The site on the NusA protein of Halococcus morrhuae, a probable transcription termination factor, posed a problem of mixed chemistry. Its largely helical surface placed leucines and an alanine among acidic and basic side chains, so an antibody Fv had to cover nonpolar patches while accommodating charges of both signs.

Target: MRVTLSDTALRHIALFEDVTGASAVDCLVDDDRVCFLVATGEMSDAIGPDGTTVEQVEERLDKRVSLVENADTAELFVANALAPAVVHNVTISENASTVAYAEVDRADTGVAIGRDGETIETARRLAERQFDIDDIELA

Starting Fv: VH: EVQLVQSGAEVKKPGSSVKVSCKASGYTFSRYNIGWVRQAPGQGLEWMGYIIPSIGRTDYAQKFQGRVTITADESTTTAYMELSGLTSDDTAVYYCARELYGSGFDYWGQGTTVTVSS VL: EIVLTQSPDFQSVTPKEKVTITCRASQRIGTYLHWYQQKPDQPPKLLIKYADDSISGVPSRFSGSGSGTDFTLTINGLEAEDAGTYYCQQSYEMPTTFGPGTKVDIK

Backbone model:
Amino acid sequence: MRVTLSDTALRHIALFEDVTGASAVDCLVDDDRVCFLVATGEMSDAIGPDGTTVEQVEERLDKRVSLVENADTAELFVANALAPAVVHNVTISENASTVAYAEVDRADTGVAIGRDGETIETARRLAERQFDIDDIELA
Amino acid sequence: EVQLVQSGAEVKKPGSSVKVSCKASGYTFSRYNIGWVRQAPGQGLEWMGYIIPSIGRTDYAQKFQGRVTITADESTTTAYMELSGLTSDDTAVYYCARELYGSGFDYWGQGTTVTVSS
Amino acid sequence: EIVLTQSPDFQSVTPKEKVTITCRASQRIGTYLHWYQQKPDQPPKLLIKYADDSISGVPSRFSGSGSGTDFTLTINGLEAEDAGTYYCQQSYEMPTTFGPGTKVDIK
């Protein structure tokens, strides 16, 4: 499943990699924010001490930045995209459409949705791009 | 050592085409983009377009759209820029330069002078 | 497309003095601004990337600053070999564009 990156996404990835030393495998670009899909195992490099490295990326981009850690399986990927919400389980249903059902800790439902739905929408966009998942539903 | 070595100077008639080569060495060719920048006598730098060798995508400045073709051959690590429909306004030095997706052009070819005269 | 302007067009400067060159973008470009030096009959040379990042092999007297729309290249203690033309370039969006250049001569 190969994603298409816009010229803007490629430029933002290059800046991200130069500042952080971490690799990004995907990049969602919106008017006021950017989300990087960070290579597995490289989140601490991307964030930096007390978040200072990712803050530097934000300053250089003049946009808010969010980070999601990549994963090799759809289930782990969905759980990562909803972090820091605690996800107990993810089940993929493949009928007329492909839907990921994420069992989120009851206390963390609001975290998984995010302000104005930003977290769940970002998770849906990345899951569709990377795994052809049509939707994510919180269970 | 990173090097970009360009083909030699050319003198062309109006209406003809020119194809400039840019041989890259000293780095992994597919990891960097190759841009083409020209400079008319006594003038500033003008970006013409680039190629992303890893995915084969090109993008051209509007001014050159339809007249310029940029290609790359990974097996020879060589990029090419072909400009058609030449006029005296195309007299310039043509540079190839590499960049990592908008990080700045860190290595440049030596330049290829193209003179268009009747 | 994004227009870059530079100021001044030309400076004649006494050796060892500080040179300041400005670049202004027609829209916000974060720090996607790079500086080049070009000497006569030579290709441009990258001095500073991403507004303020140093390049290996470039003398420490060259520094950059700025973000958004206003950027500055500074030469702290001009040397004779620094004479030439200086260009800014934005890489925030396509088409990438260059400023018109600032010529620096030795007085």

Nothing here was measured, and every structure and outcome was predicted. HC and LC mark the binder's heavy and light chains, and numbering is sequential along each chain rather than by an antibody scheme.

In the starting model, HC Y50 and R57 engaged target D7, while HC Y101 lay against target L10 and A14. LC Y32 sat among target R11, H12, L15 and L61, and charged LC residues paired with target D18, R60 and D62. Each round was compared with the parent, meaning the best design up to that point.

Round 1 made LC T96F in CDR-L3, where the threonine had no consistent contact with the target. The change yielded a binder predicted to be about equivalent to the parent, and it was not kept. The phenylalanine and HC Y101 both packed against target R11, which also gained a backbone hydrogen bond with LC Y92. However, HC Y50 lost its hydrogen bond to target D7 and LC M94 came off target R11, so gains and losses may have cancelled.

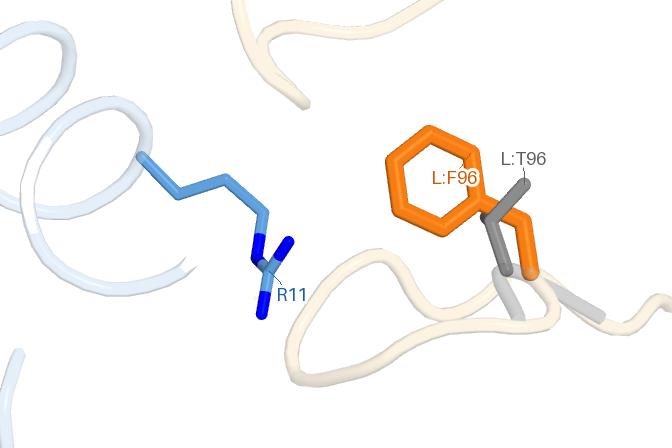
LC T96F beside target R11, with the old side chain in gray, the new one in orange and the target in blue. Each close-up shows one of several predicted models, with close polar atoms joined by dashes; the description keeps to bonds found in a majority of the models.

Round 2 shortened the same unengaged threonine with LC T96A. Computed against the parent, the outcome was flat for binding, and threonine stayed. Alanine made no lasting contact either, suggesting that the threonine side chain contributed little. Elsewhere, target D7 lost both its salt bridge with HC R57 and its unfavorable proximity to HC D59, and LC Y32 lost a hydrogen bond to the target R11 backbone.

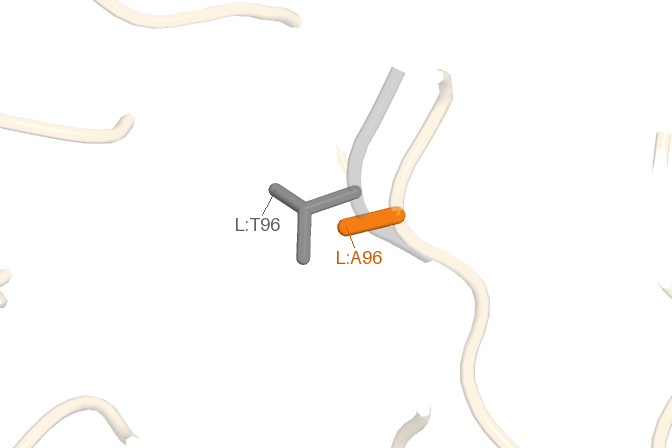
LC T96A, with no target residue near enough to draw.

Round 3 tried LC M94W, replacing a CDR-L3 methionine that rested on target D7 and R11. Against the parent, it likely lost on predicted binding and was dropped. The model gave no reliable placement for the complex. A rigid indole may have fitted poorly where a flexible chain had lain, but no contacts were available to confirm this.

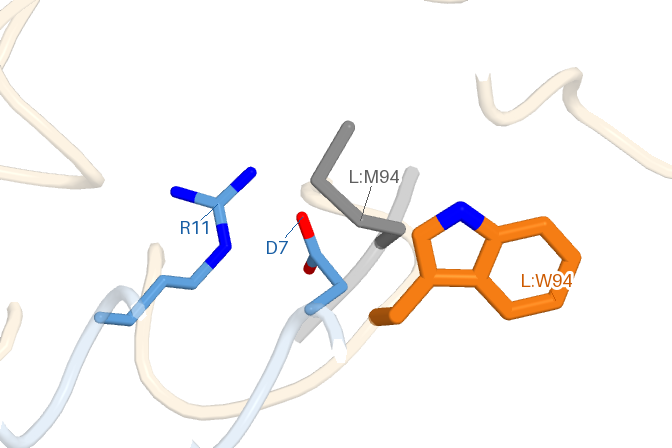
LC M94W with target D7 and R11.

Round 4 returned to the unengaged threonine with LC T96Y. Per the model, this probably boosted affinity for the target, and the variant became the parent. Tyrosine packed against target R11 in place of LC M94, and the arginine gained packing from HC Y101 and a backbone hydrogen bond with LC Y92. Aromatic rings suit the flat guanidinium group and long stem of arginine. Phenylalanine had made the same contacts without benefit, however, so tyrosine's advantage may have been that the hydrogen bond from HC Y50 to target D7 survived.

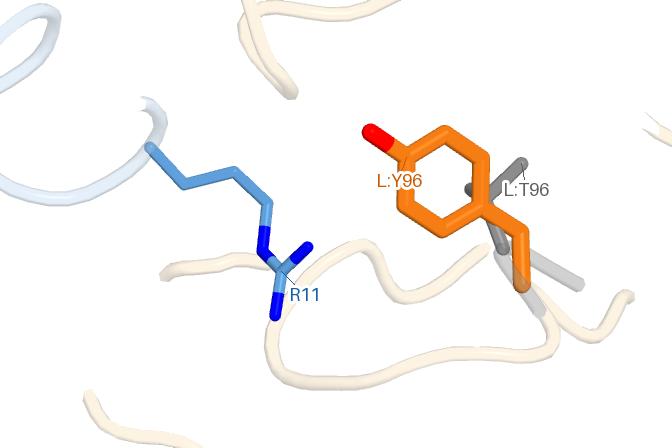
LC T96Y with target R11.

Round 5 combined HC R57Y/LC Y50M. The CDR-H2 arginine had formed a salt bridge with target D7 and a hydrogen bond to the target L5 backbone. The CDR-L2 tyrosine had covered target L15 and made a backbone hydrogen bond with target R60. Applied to the parent, the pair yielded a far looser predicted binder and was discarded. No dependable pose emerged. Losing either the charge pair or the aromatic cover could have been costly, and the two effects could not be separated.

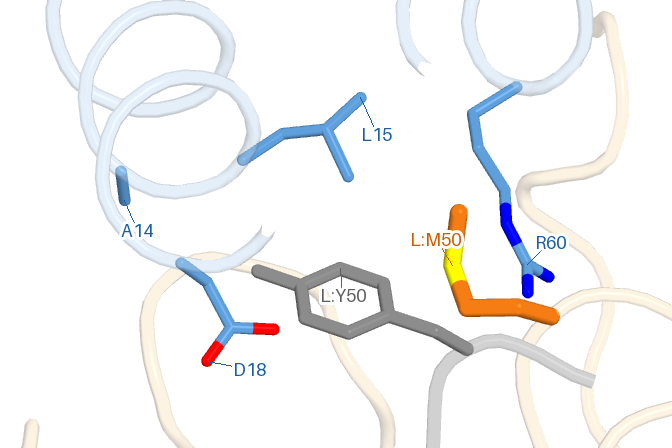
LC Y50M with target A14, L15, D18 and R60.

Round 6 made LC Y96K, replacing the ring that lay against target R11. The computed outcome was strongly negative for binding, so tyrosine stayed. The pose was too uncertain to read. Lysine plausibly both removed the packing and brought a positive charge toward the arginine, a penalty that neutral threonine and alanine would not have carried.

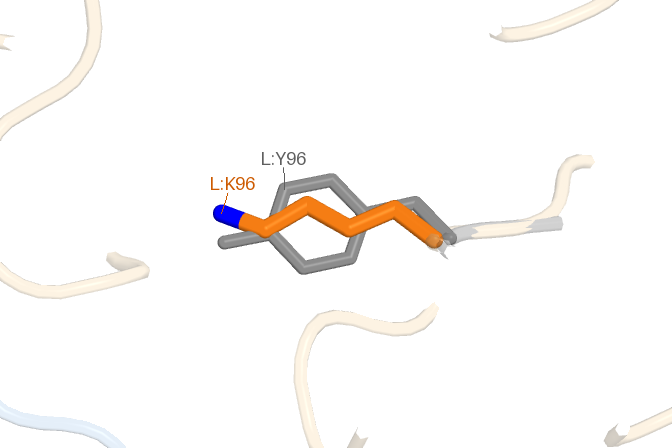
LC Y96K, with the parent overlaid on the new pose and no target residue within drawing range.

Round 7 made HC I55L/D59N in CDR-H2. The isoleucine had no regular target contact, and the aspartate sat close to the like charge of target D7. Against the parent, the pair likely won on predicted binding by a wide margin, and both changes were carried forward. HC L55 remained out of contact, whereas HC N59 hydrogen-bonded to target D7. Swapping a repelling carboxylate for a similarly sized amide donor was the likeliest explanation, although neither change was tested alone.

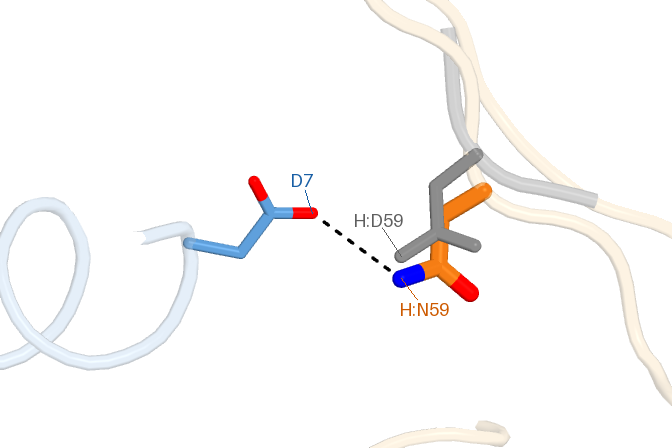
HC D59N with target D7.

Round 8 tried HC R57M/LC T31E. The arginine still held target D7 and the L5 backbone, while the CDR-L1 threonine packed against target R60 and hydrogen-bonded to its backbone through both side chain and main chain. Per the model, the pair probably lowered affinity sharply, and it was set aside. LC E31 kept the main-chain bond and packing and added a salt bridge to target R60, but HC M57 only grazed target L5 and D7. Contacts from HC Y101 and LC Y32 to target R11, and from LC Y50 to target D18, were also lost. The new charge pair apparently could not make up for these losses.

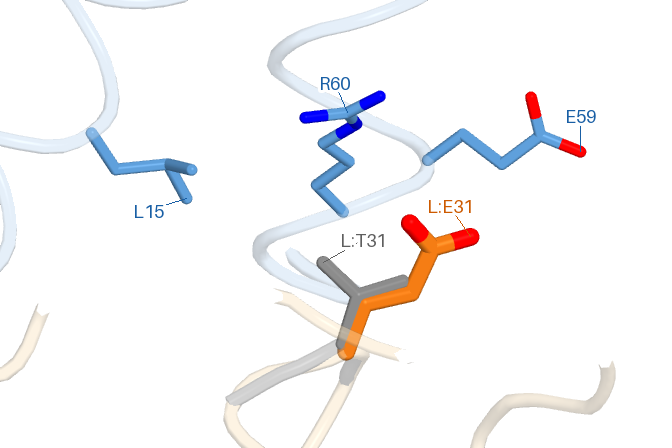
LC T31E with target L15, E59 and R60.

Round 9 combined HC I52V/LC T31I/LC S91Y. The isoleucine had lightly brushed target D7 and L10, the threonine had held target R60, and the CDR-L3 serine had made a backbone hydrogen bond with target R11. Together they yielded a far looser binder in the prediction, and the parent stood. The complex could not be placed with confidence. Crowding by tyrosine near target R11 was one possibility, but no single change could be blamed.

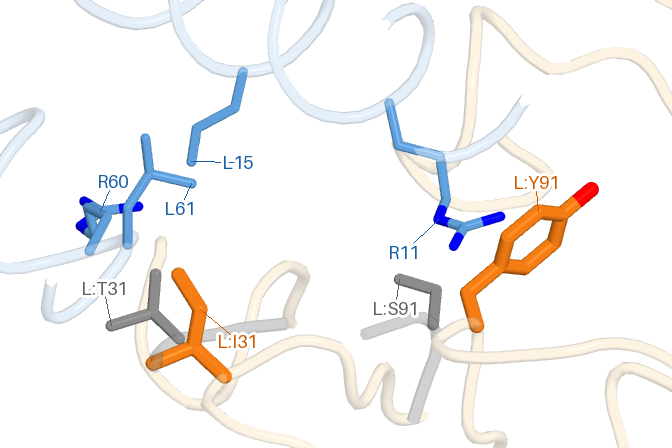
LC T31I/S91Y with target R11, L15, R60 and L61.

Round 10 made HC L100I/HC Y101D/LC S91Q. In CDR-H3, the leucine just reached target A14 and the tyrosine lay across target L10 and R11, while the LC serine had its backbone bond with that arginine. Computed against the parent, the outcome was strongly negative for binding, and nothing was kept. The resulting pose was not trustworthy. Putting a small, strongly solvated carboxylate where a ring had covered a leucine seemed the most likely cost, though it was not isolated.

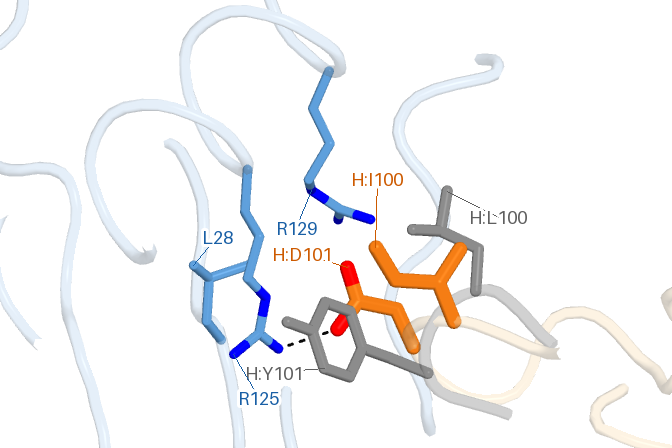
HC L100I/Y101D, with the parent overlaid on the new pose and target L28, R125 and R129 drawn.

Round 11 combined HC L100Y/LC T31S/LC M94E. The leucine had only marginal contact with target A14, as the methionine now did with target D7 and R11, and the threonine still held target R60. Against the parent, the set likely won on predicted binding, and it became the new parent. HC Y100 settled against target A14, and LC E94 formed a salt bridge with target R11 despite lying near target D7. LC S31 kept the packing and main-chain bond to target R60, though the side-chain bond was lost, as was the backbone bond between LC Y50 and that arginine. Turning glancing contacts into packing and a charge pair probably outweighed these costs, but the credit belonged to the set.

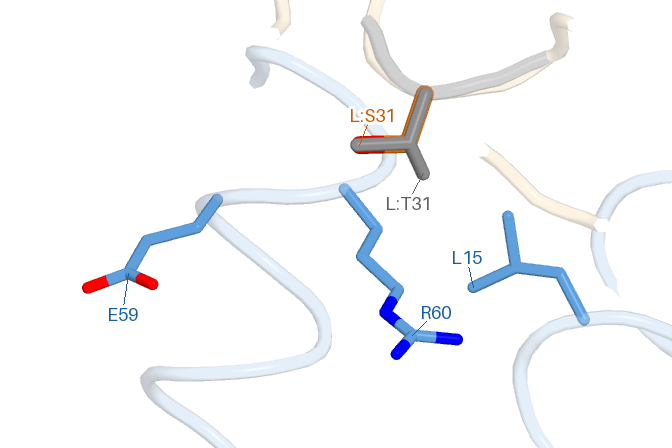
LC T31S with target L15, E59 and R60.

Round 12 tested HC Y101L, replacing the ring that covered target L10 and R11. Per the model, this probably lowered affinity, and tyrosine was retained. Leucine packed against target L10 and A14 but no longer against R11, while HC Y100 gained a hydrogen bond to target E17. Hydrophobicity alone seemed insufficient here, perhaps because a broad ring could span both the leucine and the arginine.

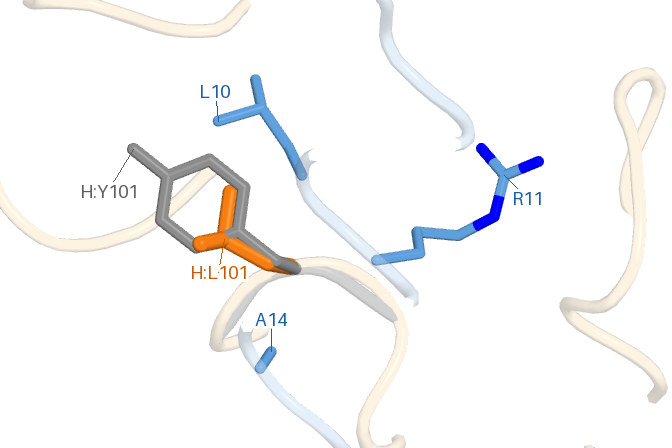
HC Y101L with target L10, R11 and A14.

Round 13 made LC S31D/K49Y/D53E. The serine had packed and bonded with target R60, the framework lysine had paired with target D18, and the aspartate had paired with target R60 while lying near D18. The set yielded a predicted binder roughly equivalent to the parent and was not adopted. LC D31 added a salt bridge to target R60, LC Y49 gave up the one to target D18, and LC E53 behaved like the aspartate. LC Y32 gained packing against target R11, and LC Y50 gained hydrogen bonds with target L15 and R60. Trading one salt bridge for another may have evened out, and the extra contacts brought no evident benefit.

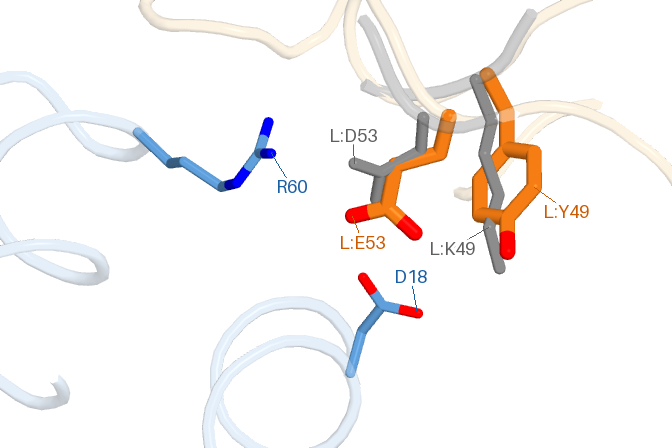
LC K49Y/D53E with target D18 and R60.

Round 14 tested LC S91Q alone, at the serine whose backbone bonded with target R11. The computed outcome was slightly negative for binding, and serine stayed. Glutamine preserved that bond, and target R11 gained packing from LC Y32 and a hydrogen bond from LC Y96, so the contacts did not explain the dip. Its small size suggested that the CDR-H3 changes accounted for most of the loss in round 10, although the parent there was different.

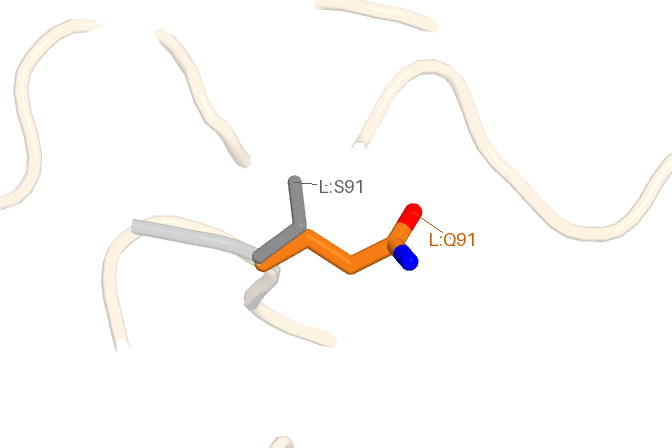
LC S91Q, with no target residue close enough to show.

The best design was the round 11 variant, carrying HC I55L/D59N/L100Y and LC T31S/M94E/T96Y. It ranked far above the start in predicted binding, and its interface was modelled with confidence.

Final Fv: VH: EVQLVQSGAEVKKPGSSVKVSCKASGYTFSRYNIGWVRQAPGQGLEWMGYIIPSLGRTNYAQKFQGRVTITADESTTTAYMELSGLTSDDTAVYYCAREYYGSGFDYWGQGTTVTVSS VL: EIVLTQSPDFQSVTPKEKVTITCRASQRIGSYLHWYQQKPDQPPKLLIKYADDSISGVPSRFSGSGSGTDFTLTINGLEAEDAGTYYCQQSYEEPYTFGPGTKVDIK

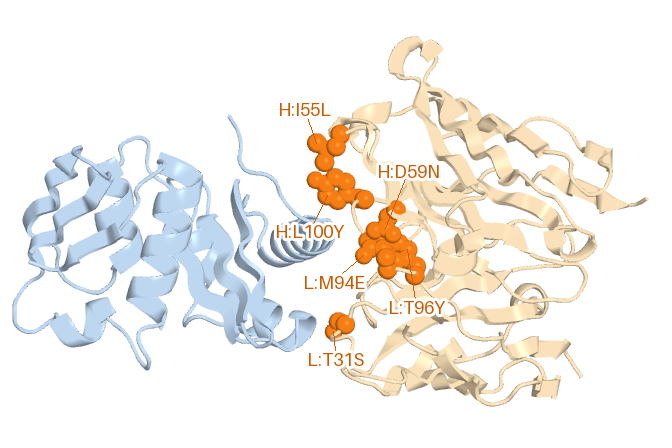
The whole final complex, with the target in pale blue, the binder in pale orange and the side chains that differ from the start as orange spheres.

Overall, the predictions favored hydrogen-bond donors and a positive charge around target D7, supplied by HC Y50, R57 and a neutral N59. Around target R11 they favored tyrosines at LC 96 and HC 101, the latter also covering target L10. An acid at LC 94 facing that arginine and a ring at HC 100 over target A14 were favored as part of a set. Across the rest of the site, the preferred design kept LC Y32 and Y50 on target L15, LC S31, D52 and D53 at target R60, and LC K49 and R28 opposite target D18 and D62.

The predictions argued against lysine at LC 96, tryptophan at LC 94, leucine at HC 101 and, mildly, glutamine at LC 91. Combinations that removed HC R57 or put an acid at HC 101 fared far worse, and neither set that added an acid at LC 31 improved on its parent. Extra contacts alone did not ensure better predicted binding, which tended to follow matched charges and aromatic packing that left the network around target D7 intact.